# Reading the interface between a minibinder and a DUF2845 protein

The target was a DUF2845 domain-containing protein from Geobacteraceae, possibly a single domain of the full protein. Its binding site was made largely of strands and neighbouring loops, which offered exposed backbone, polar side chains and some hydrophobic surface.

Target sequence: MRFLGAITLSFLLALPAWATENPTMICPKGIVSDGDYQVEVLAKCGEPAAKIRREEKRFEKVRDGGREKTLASTVTVDEWTFNFGPQEFLQLVVIEDGRVKRIESLGYGY

Starting sequence of the 78-residue minibinder: QPPKRKRSRLQRRLYRMAKAEYLRALKKEGKKGPRDLSPDAYRIYQIYRAAETIDLSEREVRILYRDLREEARRLRAQ

The two are predicted to dock like this:
Amino acid sequence: MRFLGAITLSFLLALPAWATENPTMICPKGIVSDGDYQVEVLAKCGEPAAKIRREEKRFEKVRDGGREKTLASTVTVDEWTFNFGPQEFLQLVVIEDGRVKRIESLGYGY
Amino acid sequence: QPPKRKRSRLQRRLYRMAKAEYLRALKKEGKKGPRDLSPDAYRIYQIYRAAETIDLSEREVRILYRDLREEARRLRAQ
Repeated sequence: MRFLGAITLSFLLALPAWATENPTMICPKGIVSDGDYQVEVLAKCGEPAAKIRREEKRFEKVRDGGREKTLASTVTVDEWTFNFGPQEFLQLVVIEDGRVKRIESLGYGY
Repeated sequence: QPPKRKRSRLQRRLYRMAKAEYLRALKKEGKKGPRDLSPDAYRIYQIYRAAETIDLSEREVRILYRDLREEARRLRAQ
């Protein structure tokens, strides 16, 4: 009989239990959707509580003349966190090349 | 204080539907208000509040109506 009880540590990939991707963020002056311009987010929601900007390299394999090539590109990623008070969830907006890519609700704000 | 704006017929319909779904979610989860709701139920609450308090465009109403149907479906599948 094989003993199997020691495998539990392989499950250390802990996502926050309350982090949830949503199709929209509801702001005081409207809603923000996937694909919205970064300036629209400012107009509807105001200034974020935190801003992080990073560059992300992307690699894509393409075929050109029957040959496979790897193309590299750089995407500018802005991560904006909105705090709407302690009764609302923190909102993370991920913006790629000036457009909203995804929206996540986190735990309660402050 | 600025005068209230008349909501569109479409937004008033969203409000009624979101309110109904929110009340169902409260009953299902044994809650009396929005605190400590499941993520799907809390999302329904957010849509209900938006329909109540924000002047939404017709496009925004259609987006939230789609979101409401999806969240309600997820909640019923639990």

Every structure and binding outcome here came from prediction, and none was measured.

At the start, binder helix 2 lay against target Asn22, Thr24 and Ile26 and the stretch from Gln87 to Phe89. Helix 3 met target Pro23, Thr24, Ile26 and Ile31. Each candidate made one or more replacements in the parent sequence, meaning the best binder found up to that point.

## The contact faces of helices 2 and 3

The first candidate was P2L+Q46E+D67E. Binder Pro2 had no lasting target contact, Gln46 in helix 2 grazed target Ile26, Glu88 and Gln91, and Asp67 in helix 3 rested on target Pro23 and hydrogen-bonded to Thr24. Against the parent sequence, this candidate lost heavily on predicted affinity. It could not be placed reliably on the target, so no new contacts could be read and no single replacement blamed.

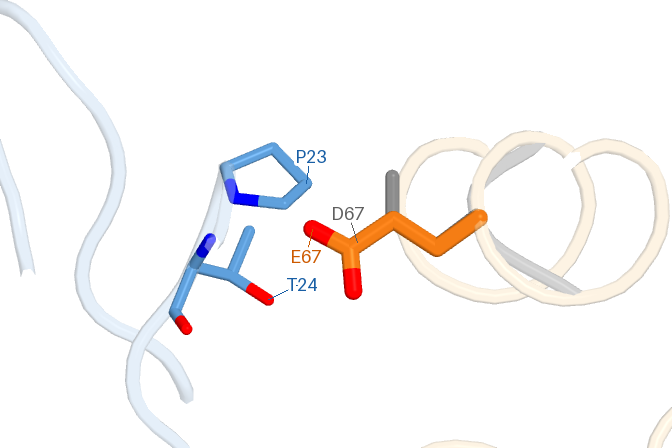
D67E is shown with the candidate laid onto its parent's pose, the old side chain in gray, the new one in orange, and target Pro23 and Thr24 in blue. In every panel, a dashed line is a polar contact in that particular model; the text goes by what most predictions agree on, which may be fewer bonds.

Next came Q46E alone, which put a negative charge on the side chain skirting target Ile26, Glu88 and Gln91. Predicted affinity went up, and Q46E entered the parent sequence. Glu46 still brushed Ile26 and Gln91, while binder Tyr42 lost its hydrogen bond to target Glu88, so the contacts did not explain the gain. The earlier loss now seemed to stem from P2L, D67E or the combination.

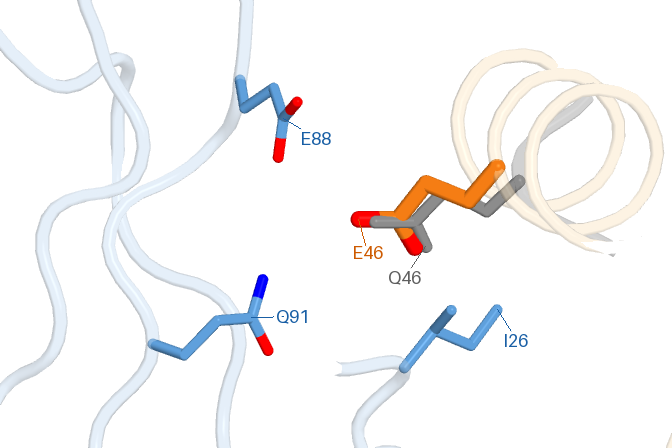
Q46E is shown beside target Ile26, Glu88 and Gln91.

Y15G+Y42H+E60D altered all three helices. Binder Tyr15 had no steady partner on the target, Tyr42 hydrogen-bonded to the target's Gln87 backbone and leaned on Phe89 and Tyr108, and Glu60 lay against target Ile31 and bonded to its backbone. Together these replacements greatly boosted predicted binding, and all were carried forward. His42 and Asp60 kept their predecessors' contacts, and binder Glu46 now sat near the similarly charged target Glu88. Smaller side chains may have let the helices settle more comfortably, but the credit could not be divided.

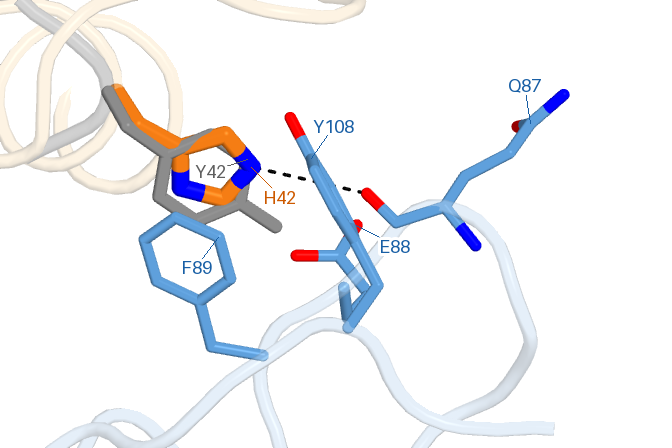
Y42H is shown with target Gln87, Glu88, Phe89 and Tyr108.

## The amino terminus

P3S replaced a loop proline that made no persistent contact with the target. With it installed, the binder was predicted to be roughly equivalent, and the parent sequence stayed as it was. Ser3 found no partner either, which probably explained the indifference.

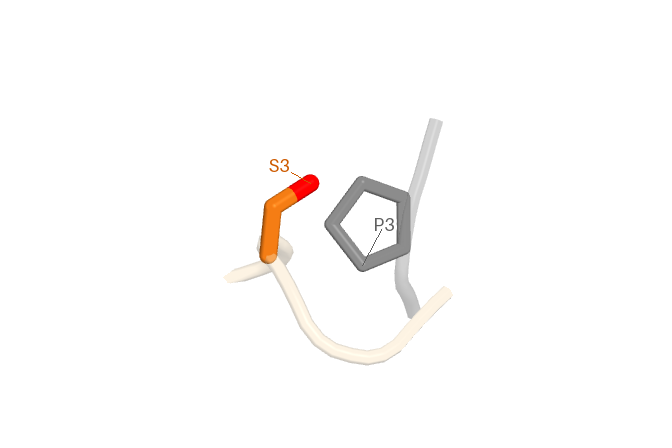
P3S is shown with no target residue near enough to be drawn.

## The helices opposite target Phe89 and Thr24

H42Y+E46Q+D60E restored three starting residues. In the parent, His42 met target Gln87, Phe89 and Tyr108, Glu46 lay near target Glu88, and Asp60 held target Ile31. The candidate lost by a wide margin on computed affinity. Tyr42 hydrogen-bonded to Glu88 and to the backbones of Gln87 and Phe89, Gln46 removed the pairing of like charges, and Glu60 still held Ile31. These attractive-looking contacts did not account for the loss. Since only Y15G remained, that replacement evidently could not sustain the earlier gains alone.

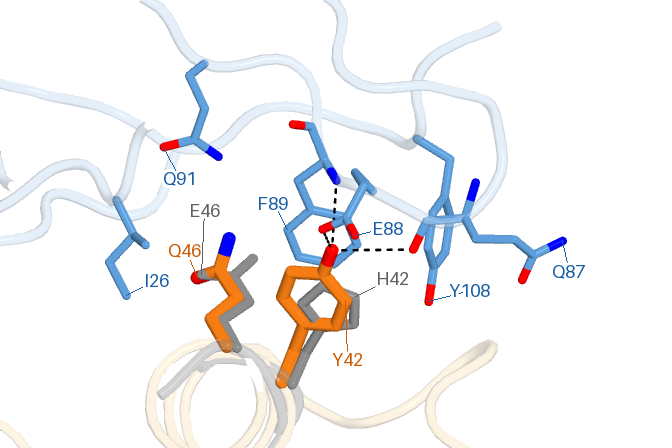
H42Y+E46Q is shown among target Ile26, Gln87, Glu88, Phe89, Gln91 and Tyr108.

D67H replaced the helix 3 aspartate that hydrogen-bonded to target Thr24. Predicted affinity went sharply down. His67 rested against target Pro23 and Thr24 without that bond, and target Ile31 traded its contact with binder Leu56 for one with Ile63. A compact carboxylate readily accepts a hydrogen bond from threonine, and contact with a larger ring was probably a poor substitute.

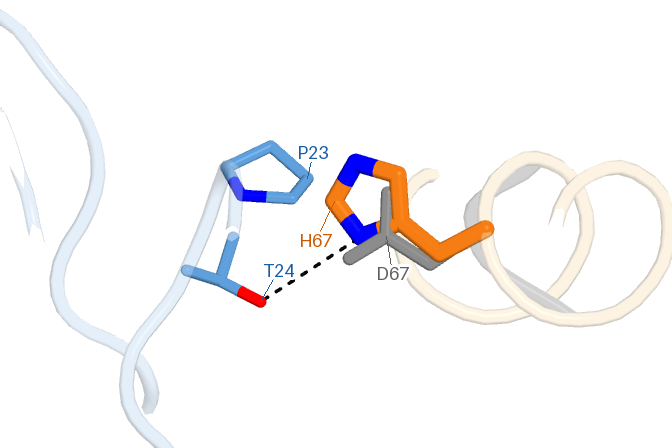
D67H is shown next to target Pro23 and Thr24.

R43E reversed the charge of a helix 2 arginine that lay along target Asn22 and hydrogen-bonded to both the backbone and side chain of Thr24. In this binder, it greatly reduced modelled binding. The pose shifted, Glu43 only grazed target Ile31, and binder Leu56 and Asp67 lost their respective holds on Ile31 and Thr24. Glutamate lacks arginine's reach and hydrogen-bond donors, which may have kept the whole binder in register.

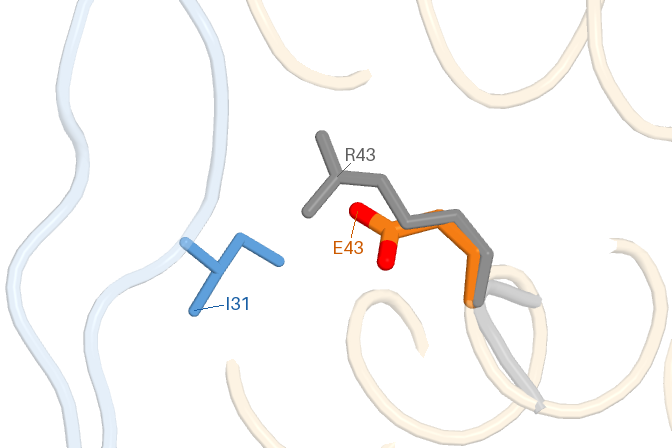
R43E is shown near target Ile31, with the old binder laid onto the new pose.

## Helix 2, the following loop and helix 3

H42I+I54W+D67S changed three separate patches. Binder His42 engaged target Gln87, Phe89 and Tyr108, loop residue Ile54 skimmed target Ile26, Cys27 and Pro28, and Asp67 bonded to target Thr24. With these installed, the design was expected to be a far inferior binder. No dependable bound arrangement emerged. Lost hydrogen bonds or crowding by tryptophan were plausible causes, but could not be separated.

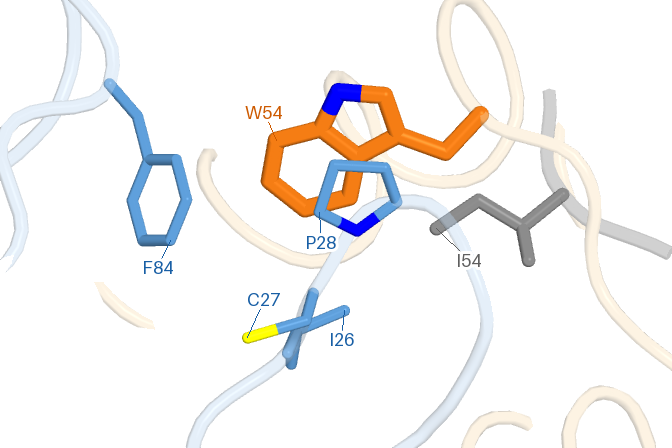
I54W is shown with target Ile26, Cys27, Pro28 and Phe84.

P39Q replaced a proline early in helix 2 that lightly touched target Thr20 and Phe89. Against the parent sequence, it lost on predicted affinity. Gln39 nevertheless made fuller contact with both residues and hydrogen-bonded to Thr20. Proline often suits the first turn of a helix, and its rigidity may have been worth more than the added contacts.

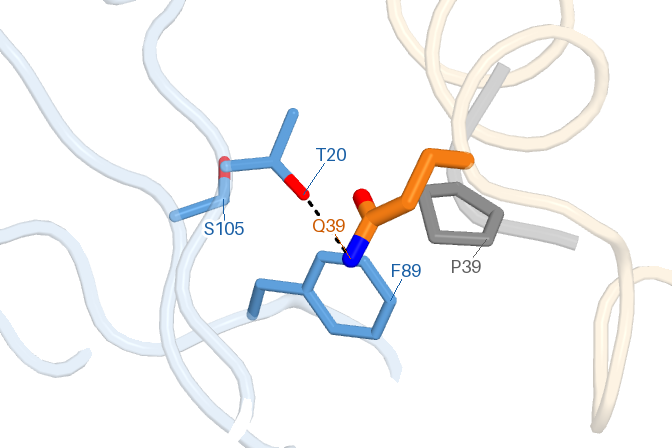
P39Q is shown beside target Thr20, Phe89 and Ser105.

A50Q enlarged a helix 2 alanine whose methyl group sat against target Ile26. Computed affinity fell steeply, and the binder could no longer be positioned with confidence. The likely reason was that a long, polar side chain did not fit where the helix closely approached hydrophobic surface.

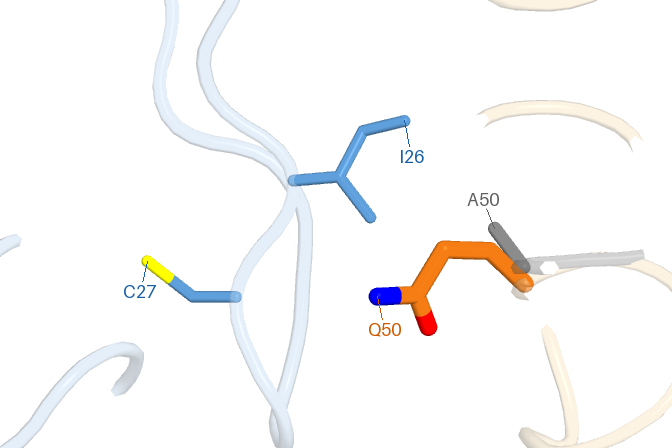
A50Q is shown with target Ile26 and Cys27.

E71A trimmed a helix 3 glutamate that only brushed target Asn22. The replacement strongly reduced predicted binding. Ala71 had no lasting target contact, and binder Asp60 lost its hydrogen bond to the target's Ile31 backbone. The faint local contact hardly explained so large an effect, which suggested an indirect role in seating helix 3.

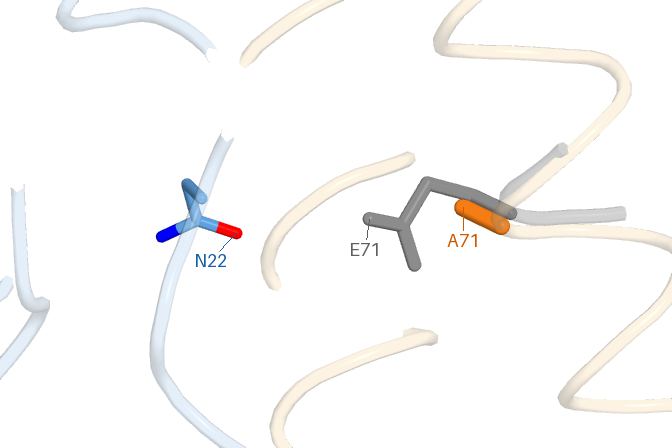
E71A is shown near target Asn22.

## The loop beside target Tyr108 and the patch around Thr24

D36N neutralized a binder loop aspartate whose backbone hydrogen-bonded to target Tyr108. The result was predicted to be an about equally good binder and was not kept. Asn36 made the same bond, as was reasonable for an interaction that used the main chain.

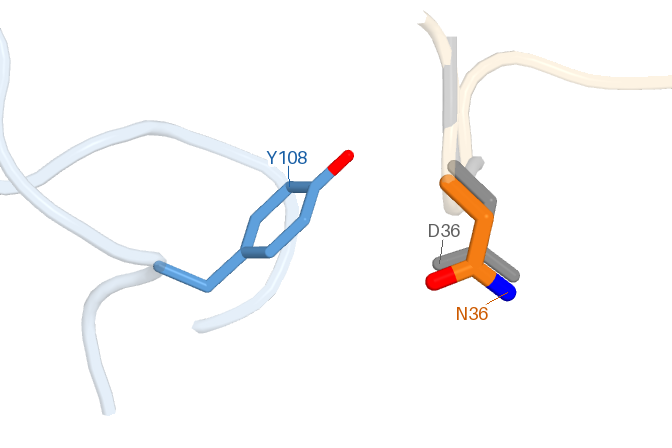
D36N is shown beside target Tyr108.

R43N put a short, neutral amide in place of the arginine spanning target Asn22 and Thr24. This candidate lost badly to the parent sequence on modelled affinity. Asn43 hydrogen-bonded to Asn22 but no longer to Thr24, and binder His42 lost its bond to the target's Gln87 backbone. Asparagine can donate hydrogen bonds, but was apparently too short to make the ones arginine had.

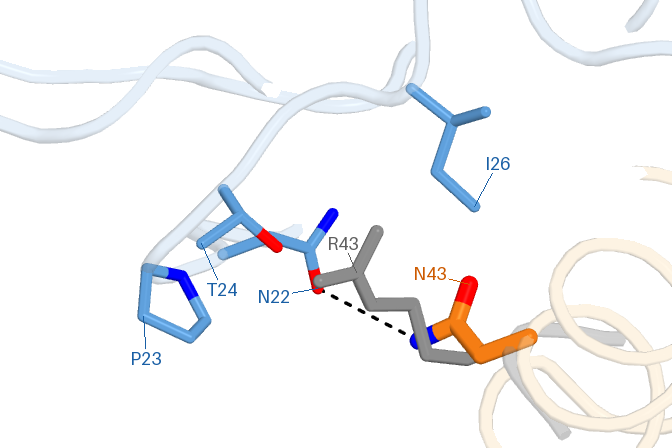
R43N is shown with target Asn22, Pro23, Thr24 and Ile26.

In Q11R+R43H+A72L, only the arginine had steady target partners, Asn22 and Thr24, while Gln11 in helix 1 and Ala72 in helix 3 had none. Predicted affinity dropped far below the parent's. His43 merely grazed Asn22, and Arg11 and Leu72 stayed unengaged, although the backbone of binder Pro34 gained a hydrogen bond to target Tyr108. The missing Thr24 bonds were the likeliest cause, but this candidate did not isolate them.

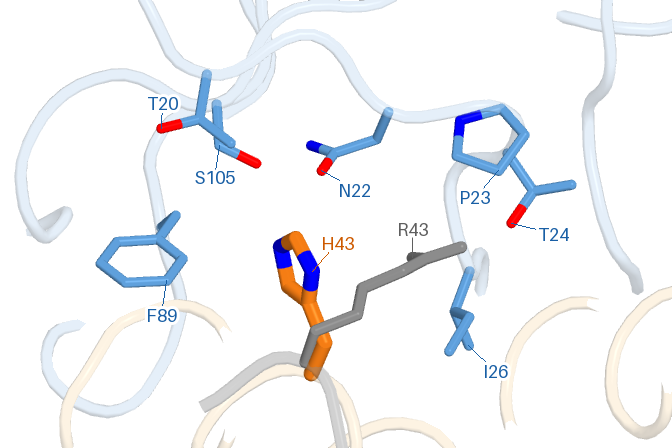
R43H is shown among target Thr20, Asn22, Pro23, Thr24, Ile26, Phe89 and Ser105.

R35M+R43K+R49L replaced three binder arginines. Loop residue Arg35 skimmed target Tyr108, Arg43 held target Asn22 and Thr24, and Arg49 in helix 2 formed a salt bridge with target Glu88. The combination greatly weakened computed binding. Met35 settled against target Gln87, Lys43 kept the Thr24 bonds but left Asn22, and Leu49 scarcely reached Glu88. Losing the salt bridge may have been costly with binder Glu46 also near Glu88, though any of the three replacements could have contributed.

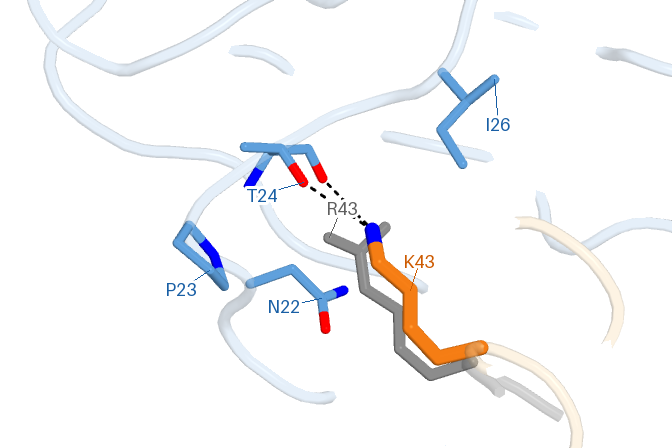
R43K is shown beside target Asn22, Pro23, Thr24 and Ile26.

D36G removed the side chain from the loop aspartate whose backbone bonded to target Tyr108. With it installed, the design was predicted to be a superior binder, and it became the parent sequence. Gly36 kept the same bond, so the contacts gave no explanation. Because D36N had changed little, removing the charge was probably not enough. Glycine's small size or backbone freedom may have eased the loop into place.

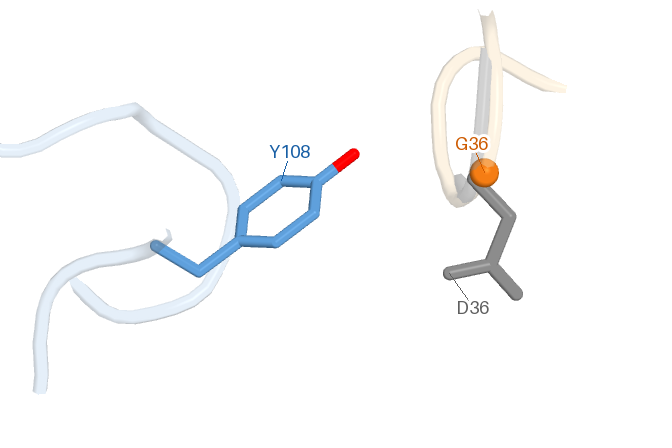
D36G is shown next to target Tyr108.

R43H was then made alone, replacing the arginine that lay on target Asn22 and bonded to Thr24. Against the new parent sequence, it lost heavily on predicted affinity. His43 made only glancing contact with target Asn22, Pro23 and Thr24. Like glutamate and asparagine, histidine seemed unable to stand in for a long, positively charged hydrogen-bond donor.

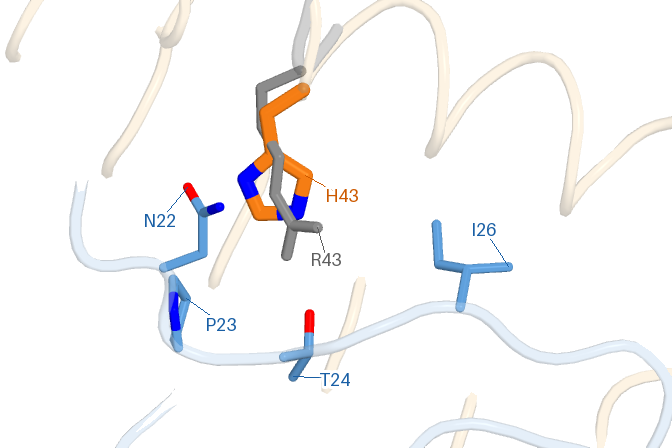
R43H is shown with target Asn22, Pro23, Thr24 and Ile26.

## The whole interface

The best design carried Y15G+D36G+Y42H+Q46E+E60D. Its interface was modelled with confidence, and it was predicted to bind far better than the starting design.

Final sequence: QPPKRKRSRLQRRLGRMAKAEYLRALKKEGKKGPRGLSPDAHRIYEIYRAAETIDLSERDVRILYRDLREEARRLRAQ

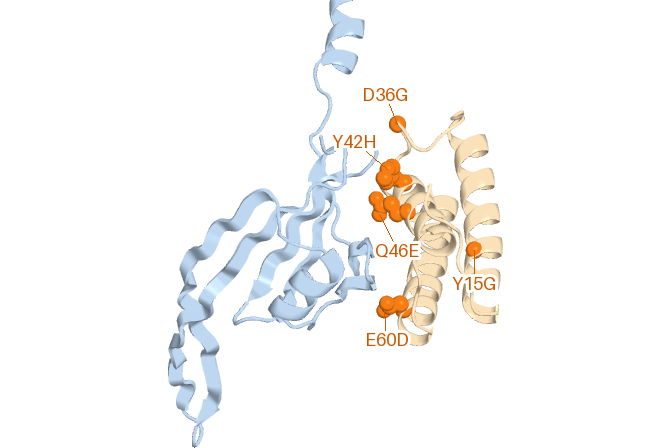
The final complex is shown with the target in pale blue, the binder in pale orange, and the side chains that differ from the start as orange spheres.

The predictions favored a binder that held target Thr24 from two helices, with the long donor Arg43 and the short acceptor Asp67. Beside this polar anchor, the small Ala50 met target Ile26, and the hydrophobic Ile54, Leu56 and Leu64 covered target Pro28, Ile31 and Ile26. Binder Asp60 bonded to the Ile31 backbone and His42 lay against target Phe89 and Tyr108, though these two were only ever changed alongside other residues. Near target Glu88, the favored arrangement kept the Arg49 salt bridge and included Glu46 despite its like charge. Around the edges, the predictions preferred a flexible Gly36, a rigid Pro39 and glutamate over alanine at position 71.

They disfavored shortening Arg43 or reversing its charge, trading the Asp67 carboxylate for a ring, and putting a long polar side chain at position 50. Extra hydrogen bonds elsewhere did not reliably help, and every predicted gain left Arg43, Ala50 and Asp67 in place.